# Designing a minibinder against a Variovorax LprI-domain protein

The binder covers a helical surface on the lysozyme inhibitor LprI N-terminal domain-containing protein from Variovorax. Tryptophan and leucine form a hydrophobic patch at one end, small and polar residues line the middle, and arginines mix with acidic residues at the other end.

Target sequence: MQSTRNKQRKRWLCAAILTMACLHSAAADEESVRELAEASQVMLNDLASQVIDLRAMADRKAFDTVTKTLEKQAGQWPVETDATEKYRPCKHALERALQLARLTHAKATATKAAPPPDEKEWLGEHAKLTDRRAVCERVLRHPLVRAS

Starting binder, 79 residues: SEVKDIILHMVNIVKNQALPPEVDEKDAEAFIDNLSDQLSEAEDENGEISVDKAFAVLRETIRKDGTPFAARVMRIILA

The two are predicted to dock like this:
Amino acid sequence: MQSTRNKQRKRWLCAAILTMACLHSAAADEESVRELAEASQVMLNDLASQVIDLRAMADRKAFDTVTKTLEKQAGQWPVETDATEKYRPCKHALERALQLARLTHAKATATKAAPPPDEKEWLGEHAKLTDRRAVCERVLRHPLVRAS
Amino acid sequence: SEVKDIILHMVNIVKNQALPPEVDEKDAEAFIDNLSDQLSEAEDENGEISVDKAFAVLRETIRKDGTPFAARVMRIILA
């Protein structure tokens, strides 16, 4: 009889602790994703000129370093939640920078067998990066701008 | 030209993405009008411009303008 009552109290305490941990985890997830978004913005500011530079992206070593760095940063992002969705433009900007770096590399190293992307495709991808960087900056500056 | 239109589109993205308080919206509008004029002047008789030349026009427009909006264009598009 006493063992049964102690088990029910432990279940209720465990349920209360899990509920509070879930609420705390959601707030911590948002703060940790905001920090990740800030780190991603710093990386984009450091690399943006390189990802559009034909000479830089023609260099195999520089291209590998830039793309691996962008891939590693993007890979740190967790699965998106409603609480973290607003920072997602910063991850998308990393992915656009990675794609633009690949297009710039292809343009800089084009051969007869591997022709360059056309200039409209390259410019279009540059515009997509510009958009995602601009939205990333805005949400980090004013995280409640879209709230209503 | 398509090149001019895409560059103006990128600068309009910067203008339309919630400017910080120190950026005057009229300066952004004036920058875009001037950039449009400078790109049009740099187009050849067929209305064409190379990407390299269009970016050179953009960089020069930023340099001459000197406003906080121009600095923002430089940071987001070119740096």

All structures and effects on binding described here are computed rather than measured.

Along binder helix 1, E2 forms a salt bridge with target K120, V3 and I6 meet target L123, M10 and I13 cover the middle, and Q17 reaches target R138. Binder helix 3 sets V51 and F55 against the hydrophobic patch, while helix 4 adds mostly polar contacts. Each step makes substitutions in the parent sequence, meaning the best binder so far.

## Step 1: L78Y, A79Y

L to Y at position 78 with A to Y at position 79 ranks worse. Y78 only grazes target S49 and I52, as leucine does. Y79 gains a backbone hydrogen bond to target R133, but losses elsewhere, including binder R75's salt bridge to target E137, may outweigh it.

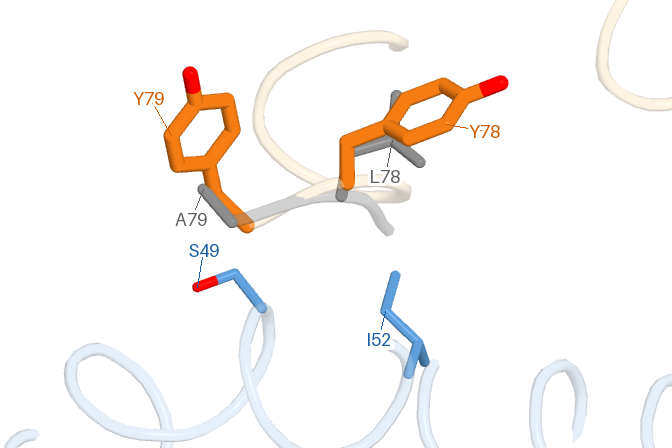
L78Y and A79Y near target S49 and I52, with old side chains gray, new ones orange and target residues blue. Each close-up shows one of several predicted models, with close polar atoms joined by dashes; some don't hold up in repeat predictions, and the text doesn't count them.

## Step 2: M10I, I13Y, A79Q

With M to I at position 10, I to Y at position 13 and A to Q at position 79, predicted binding is far weaker. In the parent sequence, M10 rests on target H126, A127 and T130, and I13 on T130 and D131. Reshaping these side chains may spoil that fit, though the variant cannot be placed reliably.

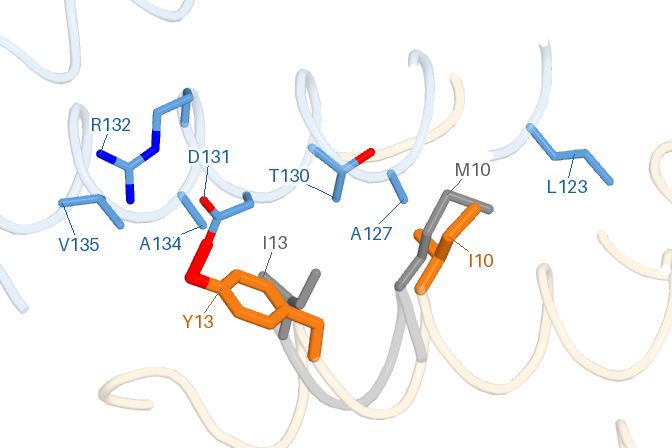
M10I and I13Y beside target A127, T130 and D131.

## Step 3: M10F, I13Y, R75W

M to F at position 10, I to Y at position 13 and R to W at position 75 together rank far worse. No dependable pose emerges. The rings may crowd the middle of the site, and tryptophan cannot replace R75's charge pairing with target E137.

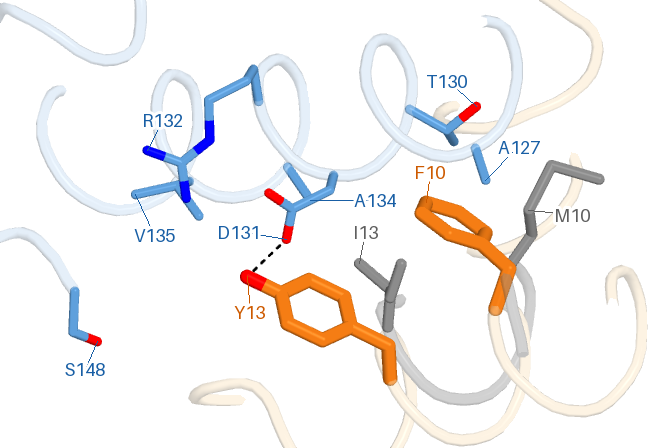
M10F and I13Y near target A127, T130, D131 and A134.

## Step 4: V3F, L19K, A79S

Predicted affinity decreases sharply with V to F at position 3, L to K at position 19 and A to S at position 79. The binder's placement is uncertain. Phenylalanine may overfill valine's spot on target L123, and lysine may repel target R141, which L19 only brushes.

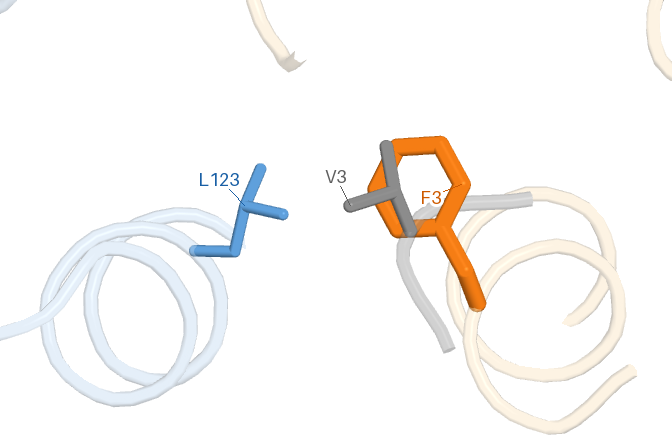
V3F beside target L123, with the variant laid onto the parent's pose.

## Step 5: Q17L, I77H

Combining Q to L at position 17 with I to H at position 77 ranks far worse. Leucine cannot make glutamine's hydrogen bond to target R138, and histidine may suit target T130 less well than isoleucine. Without a reliable pose, neither explanation can be checked.

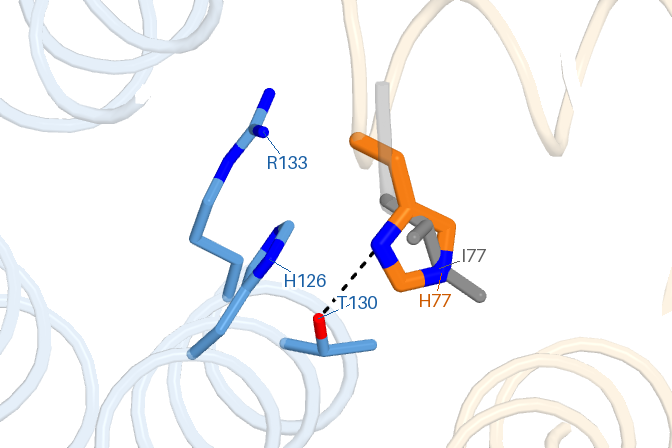
I77H among target H126, T130 and R133.

## Step 6: Q38K, L78F

Q to K at position 38 plus L to F at position 78 ranks better, and both enter the parent sequence. Position 38 has no lasting target contact either way. F78 skims target A48 as well as S49 and I52, while binder I77 loses its packing against target T130. These contacts do not explain the gain.

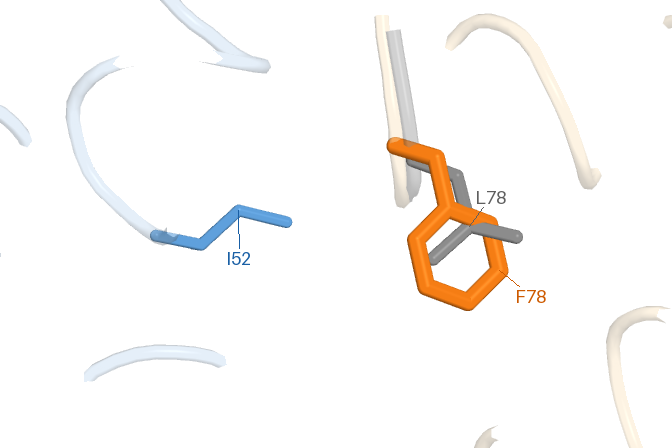
L78F next to target I52.

## Step 7: I6V, I13L

Predicted binding is much weaker after I to V at position 6 and I to L at position 13. V6 still meets target L123, but L13 keeps target D131 while losing T130, and binder Q17 slips off target V135. Since both substitutions preserve hydrophobic character, side-chain shape appears to matter here.

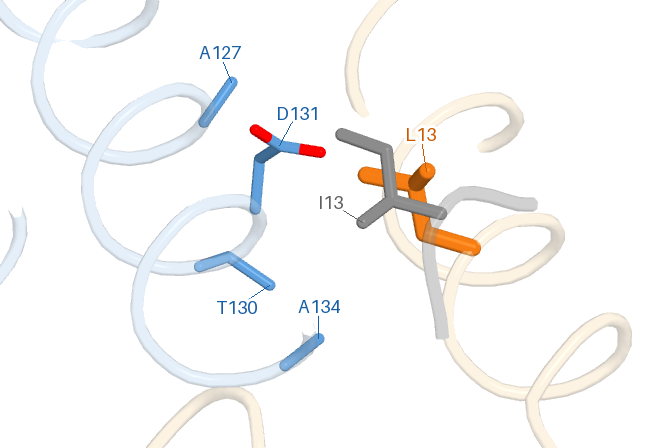
I13L with target A127, T130, D131 and A134.

## Step 8: Q17A, L19G, V51I

Q to A at position 17, L to G at position 19 and V to I at position 51 rank far worse as a group. The variant has no trustworthy pose. Alanine lacks the amide that bonds to target R138, and glycine may loosen the loop, but no single substitution can be blamed.

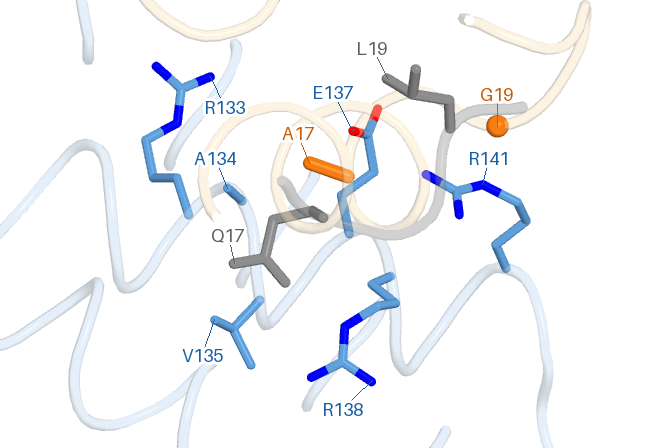
Q17A and L19G laid onto the parent's pose, near target A134, R138 and R141.

## Step 9: E2D, F78D

With E to D at position 2 and F to D at position 78, predicted affinity decreases. D2 preserves the salt bridge to target K120, while D78 retains only a glancing contact with target I52. Binder R75 loses its bonds to target R133 and E137, suggesting that helix 4 is disturbed.

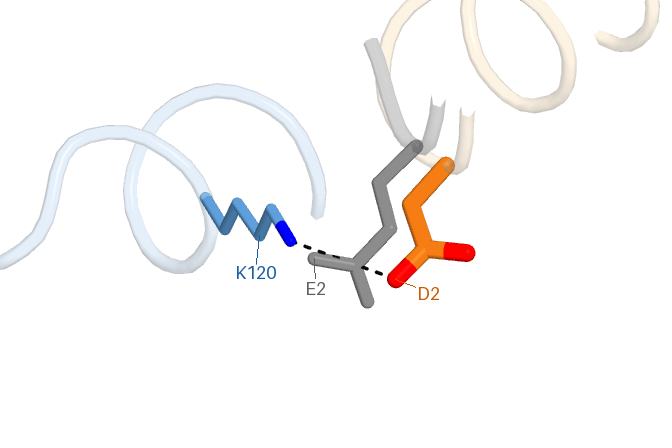
E2D beside target K120.

## Step 10: Q17E

Q to E at position 17 increases predicted affinity and joins the parent sequence. Glutamine hydrogen-bonds to target R138, whereas the similarly sized glutamate makes a salt bridge and a backbone hydrogen bond with it. That attraction apparently outweighs the nearby negative charge of target D131.

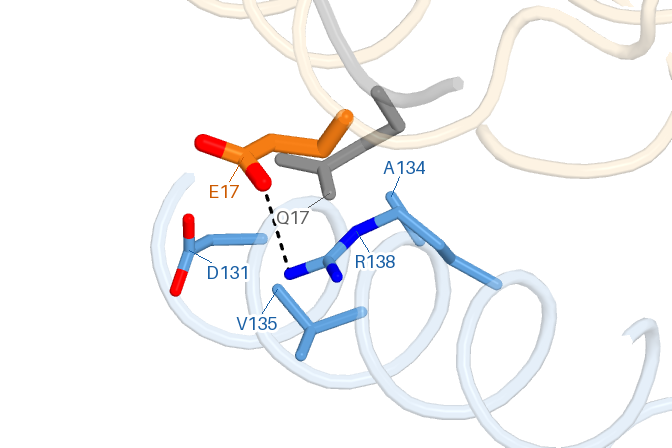
Q17E among target D131, A134, V135 and R138.

## Step 11: E17Q, K38Q

Reverting E to Q at position 17 and K to Q at position 38 ranks worse. Q17 lies against target A134 and V135, but the bonds to R138 disappear. Position 38 stays off the interface, so the lost salt bridge is the likelier cause.

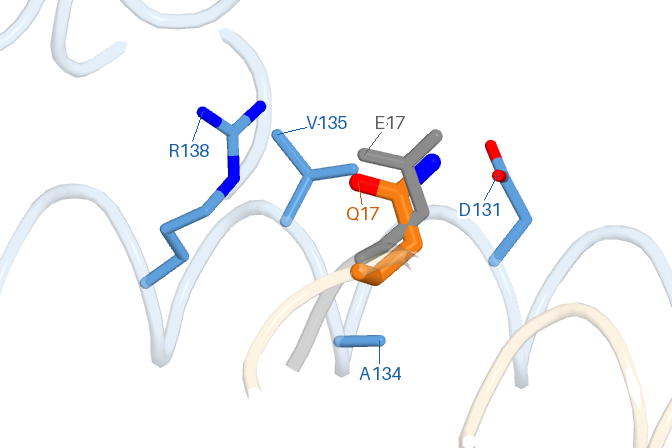
E17Q among target D131, A134, V135 and R138.

## Step 12: A18D, V51N

A to D at position 18 with V to N at position 51 makes predicted binding far weaker. D18 shifts its packing from target A134 to R138, and binder E17 loses its backbone hydrogen bond there. N51 gains hydrogen bonds to target E119 but gives up valine's contact with target W122, probably a poor trade on a hydrophobic patch.

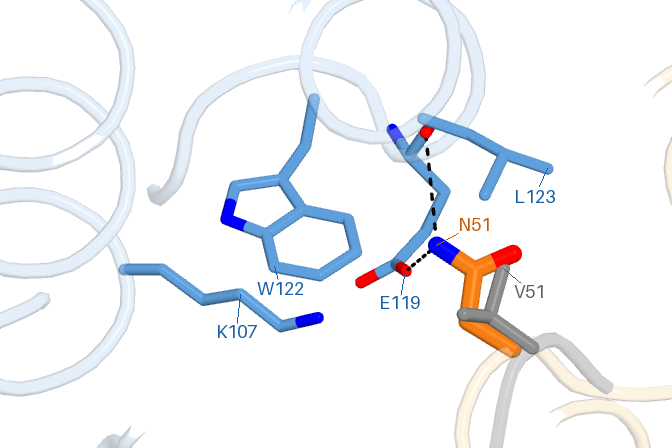
V51N near target E119, W122 and L123.

## Step 13: A18Y

On its own, A to Y at position 18 ranks worse. Tyrosine reaches target R138, R141 and H142, hydrogen-bonding to the last. Alanine's packing against target A134 and its backbone hydrogen bond to R141 are lost, and the larger footprint apparently fails to compensate.

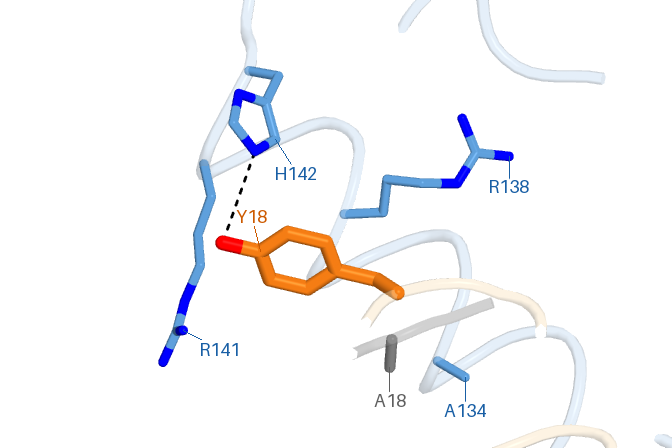
A18Y with target A134, R138, R141 and H142.

## Step 14: E17R, D33K, I76Q

Predicted affinity decreases greatly with E to R at position 17, D to K at position 33 and I to Q at position 76. R17 pairs with target D131 but faces the like charge of R138, a plausible penalty. Q76 adds a hydrogen bond to target E137 while binder R75 loses its salt bridge there. Position 33 stays clear of the target.

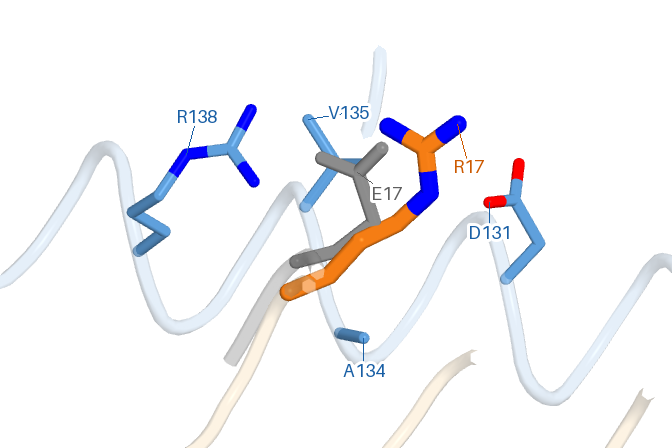
E17R near target D131 and R138.

## Step 15: E17A, I77G, A79D

E to A at position 17, I to G at position 77 and A to D at position 79 rank far worse. A17 touches target A134 but forfeits the R138 salt bridge, probably part of the cost. G77 keeps the backbone hydrogen bond to target H126, though glycine may destabilize the helix, and position 79 remains peripheral.

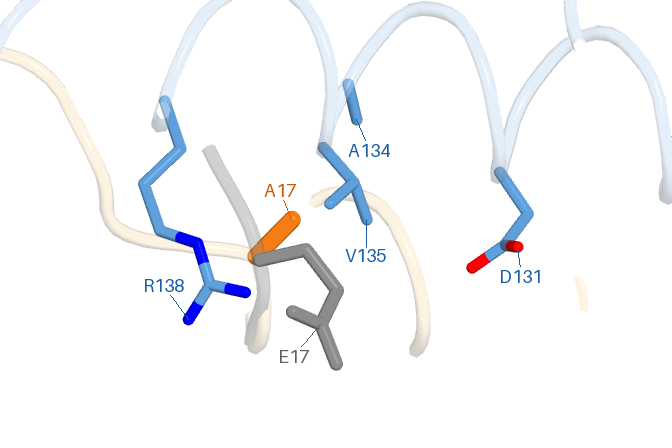
E17A near target A134, V135 and R138.

## Step 16: V51I, P68K, R72N

Predicted binding is stronger with V to I at position 51, P to K at position 68 and R to N at position 72, and all are carried forward. I51 covers target E119, W122 and L123 like valine, perhaps more fully. N72 gives up arginine's salt bridge to target E137 but removes a positive charge near target R141. Position 68 makes no steady contact, and individual contributions are unresolved.

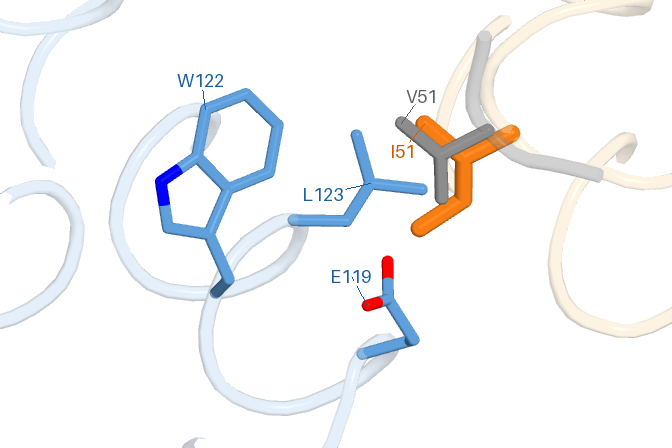
V51I against target E119, W122 and L123.

## Step 17: A30E, K38Q, K68P

A to E at position 30, K to Q at position 38 and K to P at position 68 leave the ranking essentially unchanged, so the parent sequence stays. None of these positions engages the target before or after. This hints that K38 and K68 contribute little to the earlier gains.

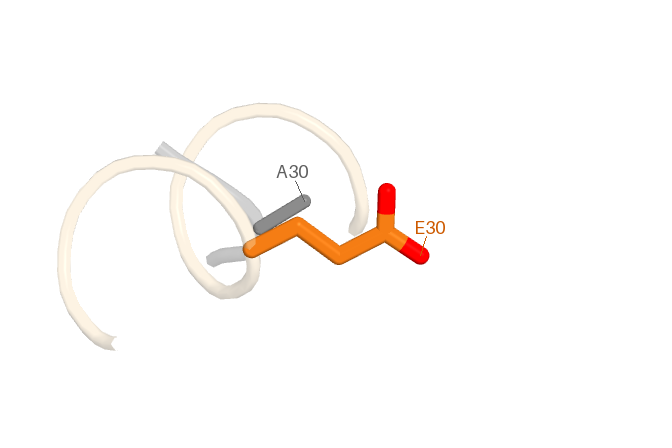
A30E, with no target residue close enough to draw.

## The overall best design

The design from step 16 ranks far better than the start and has a confidently predicted interface. Its new residues are E17, K38, I51, K68, N72 and F78.

Final sequence: SEVKDIILHMVNIVKNEALPPEVDEKDAEAFIDNLSDKLSEAEDENGEISIDKAFAVLRETIRKDGTKFAANVMRIIFA

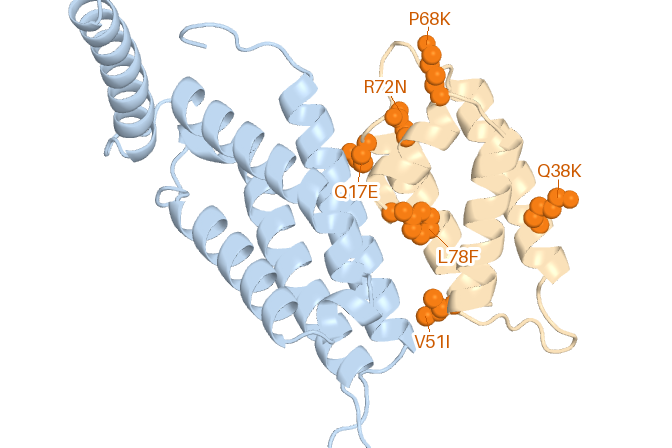
The final complex, with the target pale blue, the binder pale orange and substituted side chains as orange spheres.

## What this target wants from a binder

The predictions favor hydrophobic side chains on the patch around target W122 and L123, supplied by binder I6, I51 and F55. In the middle, they favor keeping M10 and I13, since every combination that alters either ranks far worse.

Charge pairs flank this packing: binder E2 with target K120, binder R75 with target E137, and binder E17 with target R138, the only gain traced to a single substitution. Binder I76 and I77 add backbone hydrogen bonds to target R133 and H126.

At position 18, the predictions prefer alanine to tyrosine. With less certainty, because the substitutions come in groups, they favor avoiding aromatics at positions 10 and 13, a polar residue at 51, and a positive or nonpolar residue at 17.